Nanobody designs against a STAS domain-containing protein

The target is a STAS domain-containing protein from Mitsuokella: MKYVFISDDTATVAVDGRYDLVRNVEVTKEIQDALGQGCRRIHIDLSKTTYIDSSVEWSWIRMYRRVGDTNFRLSGASGMVLDALRTAKFDKWIR

The starting nanobody, numbered sequentially along its chain, is: QVKLQQSGGGLVQPGGSLRLSCAASESLSSFVIVGWYRQAPGNQRELVATITSDGRIYYADSVKGRFTISRDNAKNTVYLQMNNLEPGDTAVYYCNLARFSDEFFFEQYWGQGTQVTVSS

This is the structural model for those sequences.
Amino acid sequence: MKYVFISDDTATVAVDGRYDLVRNVEVTKEIQDALGQGCRRIHIDLSKTTYIDSSVEWSWIRMYRRVGDTNFRLSGASGMVLDALRTAKFDKWIR
Amino acid sequence: QVKLQQSGGGLVQPGGSLRLSCAASESLSSFVIVGWYRQAPGNQRELVATITSDGRIYYADSVKGRFTISRDNAKNTVYLQMNNLEPGDTAVYYCNLARFSDEFFFEQYWGQGTQVTVSS
Repeated sequence: MKYVFISDDTATVAVDGRYDLVRNVEVTKEIQDALGQGCRRIHIDLSKTTYIDSSVEWSWIRMYRRVGDTNFRLSGASGMVLDALRTAKFDKWIR
Repeated sequence: QVKLQQSGGGLVQPGGSLRLSCAASESLSSFVIVGWYRQAPGNQRELVATITSDGRIYYADSVKGRFTISRDNAKNTVYLQMNNLEPGDTAVYYCNLARFSDEFFFEQYWGQGTQVTVSS
């Protein structure tokens, strides 16, 4: 997997640079594989991410619905990415 | 099953303008993101501009202030207005539309490509 790292029951997503539609296509394939391997938690690590688009935000809605609200979290957002999260009301998952 | 028909493009002098069109066979409201990419010979396809279903617009730094993306939902058409064209804008331009096909996966649809050539 290029973007998703599995530890315990957690699939952690890390995208360096642009987390856009093109990257999101690969990330969603890797998340589906991780869930098929028994992962129950999803962590989106945005510490190296400099851009997100709405396709990514829509995918995150589907992810948290799949694993449950308490099993989905975001971390590491800064700059324009953090602003986009606040505009989209995703800041409740930042921890 | 979704068909995209591109039009516009051609040869233009530096500083000139062109408008690209991309007509979809389905409603644009079924797509989460629509946009334009370009590919020059020997290079990778690069993002030019996008507009999301909720109206957010992005431009690549190289085209900001010169290019404008828009859409006409009544005609199911996405446009790219290109002003003050430079030789570096020479490329094949592709429209791209994307939507969910199931829980996590996207369907993407690409137009056939439109050549834009900016020459002295």

All structures and binding outcomes here are computed predictions, not measurements.

The T50A+E103D+F105W variant is predicted to bind far more strongly than the starting nanobody, and becomes the running best. The start has no reliable placement, but this design settles onto the target. In CDR3, D103 forms a salt bridge with target R66, and the broad indole of W105 lies against target T28 and Q32. A50 in CDR2 makes no lasting contact. Since the substitutions arrive together, none can take the credit alone.

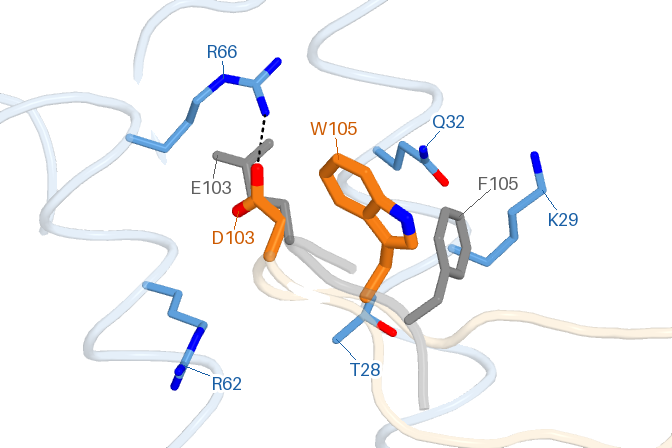
F105W and E103D near target T28, Q32 and R66, with old side chains gray, new ones orange and target residues blue. The close-ups each come from a single predicted structure, whose polar contacts are dashed; the text goes by what most predictions agree on, which may be fewer bonds.

R56G+Y58T gives a worse predicted binder and is set aside. Glycine removes a positive charge sitting close to target R18, which ought to help, but threonine only grazes target V22, where the tyrosine covered V22 and R23. CDR3 suffers too: D103 loses its salt bridge, and F104 loses its contact with target Q32 and its backbone hydrogen bond to target S59.

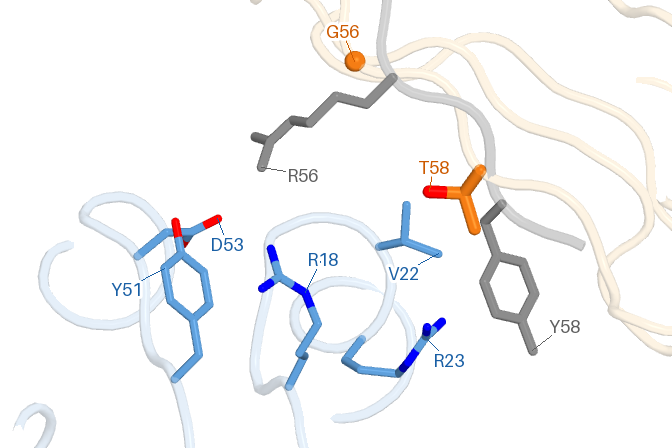
Y58T and R56G beside target R18, V22 and R23.

With A98Q+D103E+F106W, the binder is expected to bind far less tightly, and no dependable pose remains. In the running best, A98 touches target V25 and F106 nestles among target L21, N24, V25 and T28. Larger side chains at both positions may crowd this largely hydrophobic patch. E103 keeps its charge, but its contribution cannot be separated out.

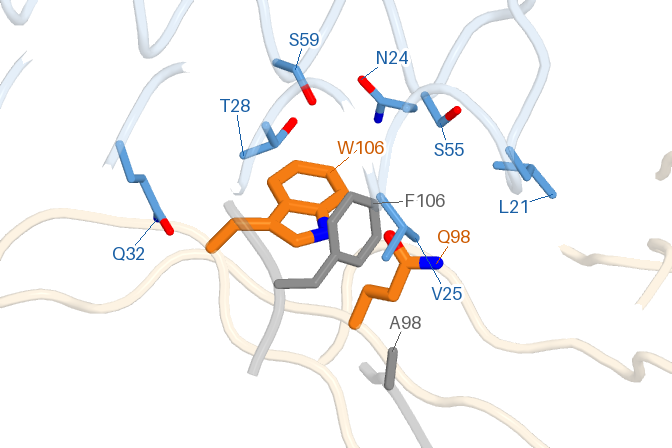
F106W and A98Q around target L21, N24, V25 and T28.

The T52E+W105F+F106L variant is thought to leave the binder much less able to bind, again without a settled pose. It puts a charge where T52 touched the hydrophobic target L21, shrinks the ring lying on target T28 and Q32, and removes the aromatic ring at binder position 106. Any of these could plausibly loosen the interface.

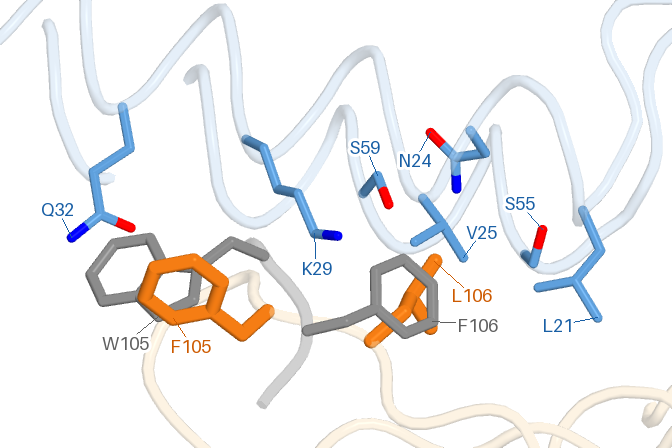
F106L and W105F near target L21, V25, K29 and Q32.

The I33T+F100I+F104L variant appears in the prediction to bind far less strongly than the running best, and its pose shifts. F104 had rested among target T28, I31, Q32, L35, R62, M63 and R66, whereas leucine reaches only T28, R62 and M63. In CDR1, T33 keeps target L21 but loses V22 and V25, and the D103 salt bridge disappears. I100 adds contacts with target S59 and R62, apparently too little to compensate.

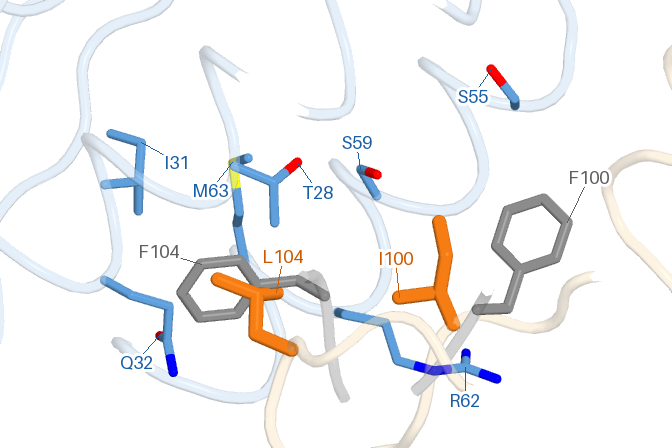
F104L and F100I among target T28, I31, S59, R62 and M63.

I33L+R56A+F104Q brings essentially no change in predicted binding, so the running best stays. That is surprising, since Q104 keeps none of the phenylalanine's contacts, A56 makes none, L33 holds only target V25 and the salt bridge is lost. However, the binder repositions, with framework Y37 and L47 meeting target E26, and Y37 hydrogen bonding to target K29. These contacts, and the removal of the charge near target R18, may offset the losses.

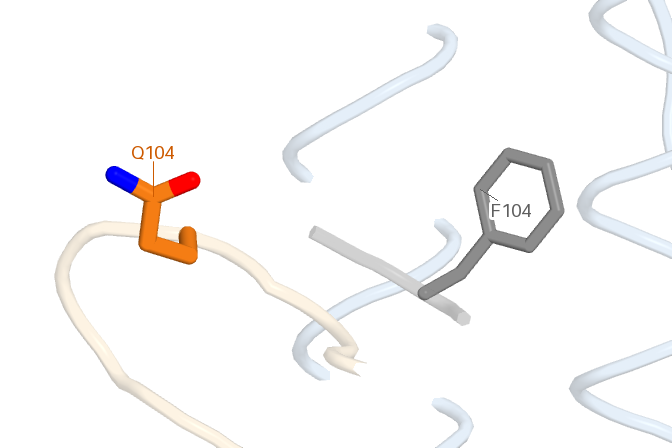
F104Q, with the old binder laid onto the new pose and no target residue close enough to draw.

With Y58T+F100N, the binder is expected to bind more tightly, and this becomes the running best. The contacts do not explain the gain: T58 gives up target R23 and only brushes V22, while N100 loses the phenylalanine's contact with target W58. Y58T also appeared in a design that fell back, so its partner substitution seems to matter, which points tentatively to F100N here.

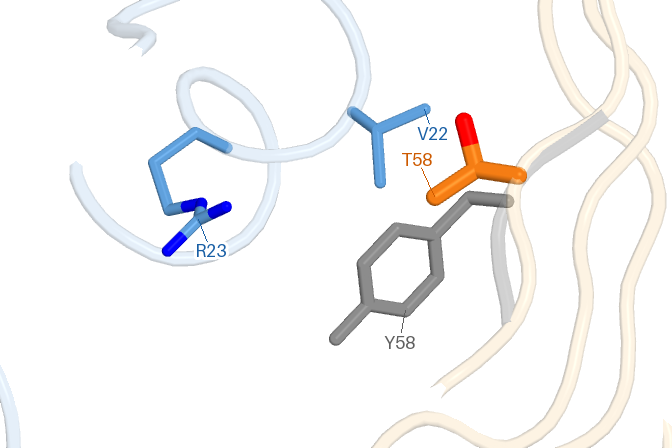
Y58T beside target V22 and R23.

The R56W+F106M variant is thought to be far less able to bind, and cannot be placed reliably. R56 had only skimmed target D20, L21 and D53, and a bulky indole may not fit there. Methionine is hydrophobic but flexible, and probably a poor replacement for the flat F106 ring against target L21, N24 and V25.

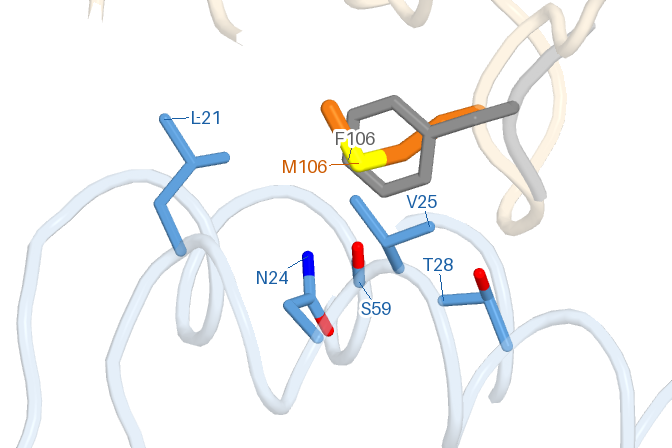
F106M near target L21, N24 and V25.

It seems from the prediction that the I33V+D102E+F106L variant binds far less strongly than the running best. L106 touches target N24, V25 and T28 but loses L21, and the shorter V33 loses target V22. The D103 salt bridge and the hydrogen bond from Y37 to target E26 also go. New backbone hydrogen bonds from S101 and E102 to target R62 do not seem to make up for these losses.

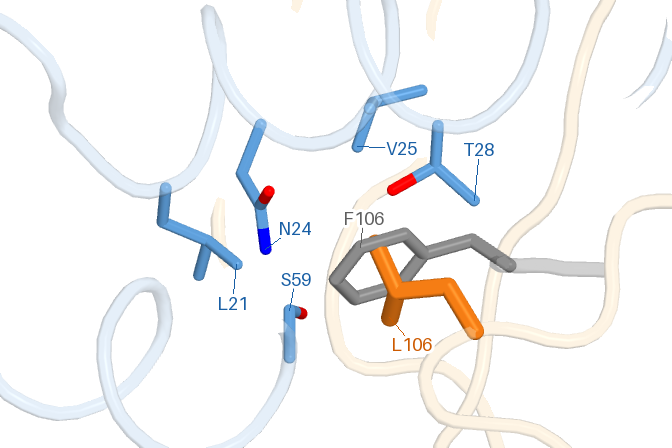
F106L among target L21, N24, V25 and T28.

I33L+T58Y+D103E yields a better predicted binder and becomes the running best, with N100 retained. The restored tyrosine again covers target V22 and R23, the most visible gain, although it is not tested alone. L33 keeps target V22 and V25 while releasing L21, and the Y37 hydrogen bond is lost. E103 preserves the salt bridge to target R66, so either acidic side chain can reach it.

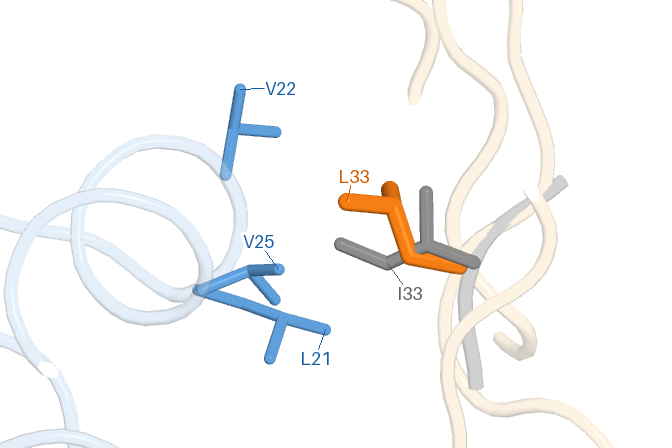
I33L beside target L21, V22 and V25.

With T52R+Y58L+F104W, the binder is expected to bind much less tightly, even though R52 gains a salt bridge to target D53. L58 loses target R23, and L33 slips off target V25. W104 touches the same residues as the phenylalanine but lacks its backbone hydrogen bond to target S59, suggesting that the larger ring may displace the loop slightly.

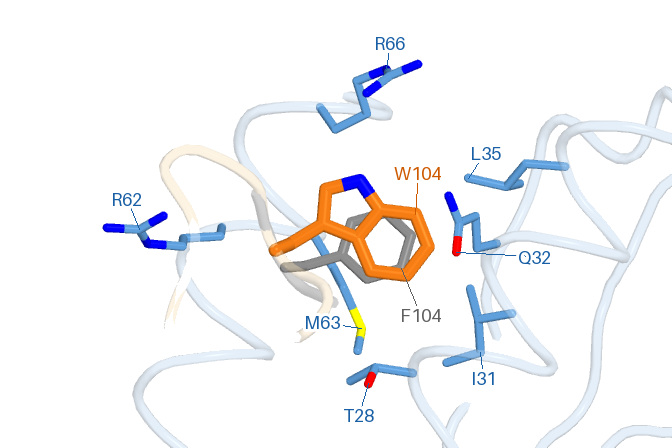
F104W among target I31, Q32, L35, R62, M63 and R66.

The L33Y+D102S variant is thought to leave the binder less able to bind. The contacts offer no clear reason: Y33 still meets target V22 and V25, and S102 grazes target R62 just as the aspartate did. Tyrosine may suit the two valines less well, or a negative charge near the arginine may help from a distance.

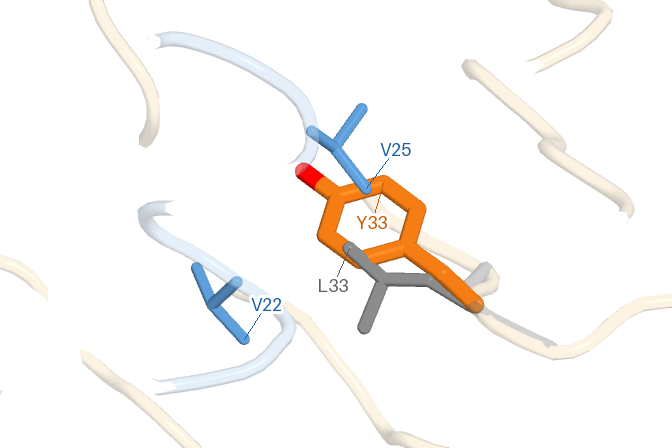
L33Y against target V22 and V25.

The Y58G+D102E+F106V variant is predicted to bind far less strongly than the running best, with no stable placement. E102 conserves its charge, but glycine leaves nothing to cover target V22 and R23, and valine is probably too short to span target L21, N24 and V25.

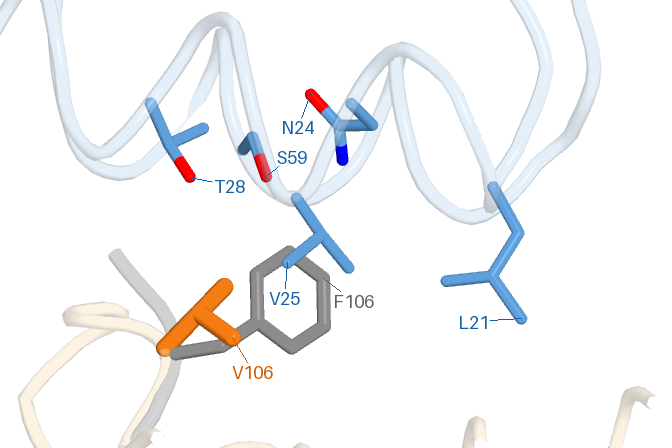
F106V near target L21, N24 and V25, with the variant laid onto the earlier design's pose.

L33I+F106N makes a far worse predicted binder, also without a trustworthy pose. Isoleucine served at binder position 33 in earlier running bests, so suspicion falls on N106, which offers a small polar amide to the hydrophobic target L21 and V25.

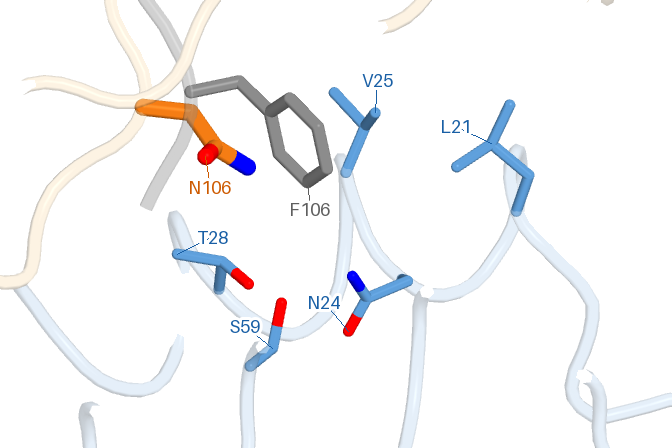
F106N near target L21, N24 and V25.

With T52D+Y58F+F104L, the binder is expected to bind far less tightly. D52 all but loses target L21, and F58, lacking the hydroxyl, keeps target V22 but not R23. L104 gives up target T28, Q32 and L35, along with the hydrogen bond to S59. Once more, added backbone hydrogen bonds to target R62 fail to rescue a thinner hydrophobic interface.

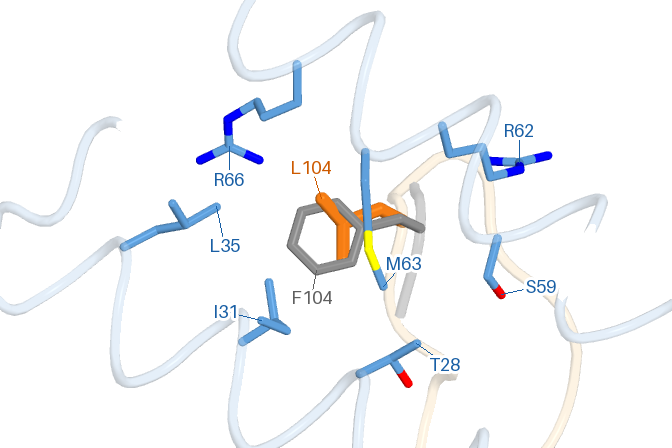
F104L among target I31, L35, R62, M63 and R66.

The R56T+Y58D+F106I variant is thought to leave the binder much less able to bind, and no convincing pose emerges. T56 removes the like charge near target R18, but D58 replaces the ring over target V22 and R23 with a small acid, and the branched I106 probably cannot reproduce the phenylalanine's fit.

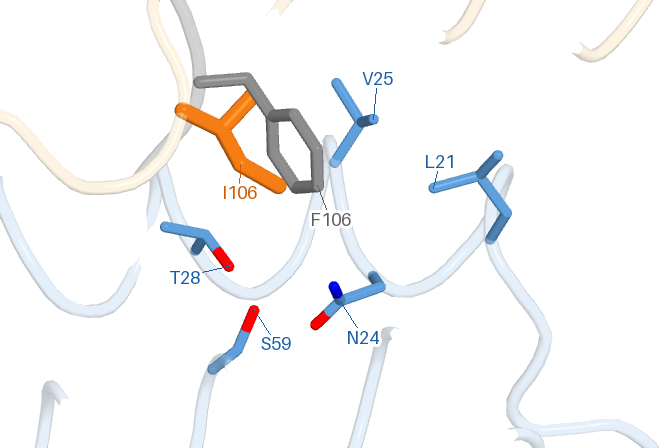
F106I near target L21, N24 and V25.

The best design overall is the one produced by I33L+T58Y+D103E. It differs from the start by I33L+T50A+F100N+F105W and is predicted to bind far more strongly, with a confidently modelled interface.

Its sequence is: QVKLQQSGGGLVQPGGSLRLSCAASESLSSFVLVGWYRQAPGNQRELVAAITSDGRIYYADSVKGRFTISRDNAKNTVYLQMNNLEPGDTAVYYCNLARNSDEFWFEQYWGQGTQVTVSS

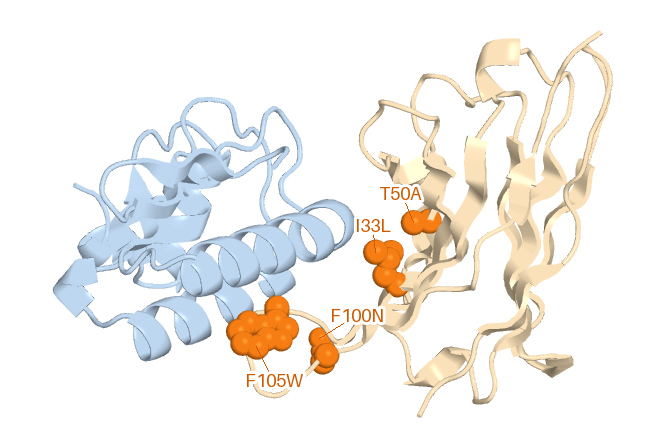
The final complex, with the target pale blue, the binder pale orange and side chains that differ from the start as orange spheres.

For this target, the predictions favor an aromatic CDR3 laid against its helices. Phenylalanine at binder position 106, over target L21, N24 and V25, is the most consistent preference: every design replacing it falls far back, though always with other substitutions present. F104 fills the surface around target I31, L35, R62 and M63. Designs with leucine or tryptophan there fare badly, and the one with glutamine holds level in a shifted pose. Alongside, the favored designs have W105 over target T28 and Q32, and an acid at binder position 103 for target R66.

Around target L21, V22 and V25, the predictions favor leucine or isoleucine at binder position 33, with small, uncharged T52 and A98. Y58 covers target V22 and R23, although threonine can be tolerated there. A50 and N100 accompany the gains without steady contacts of their own. The changes to avoid appear to be replacing F106, placing a charge at binder position 52, and trading hydrophobic fit for extra polar contacts.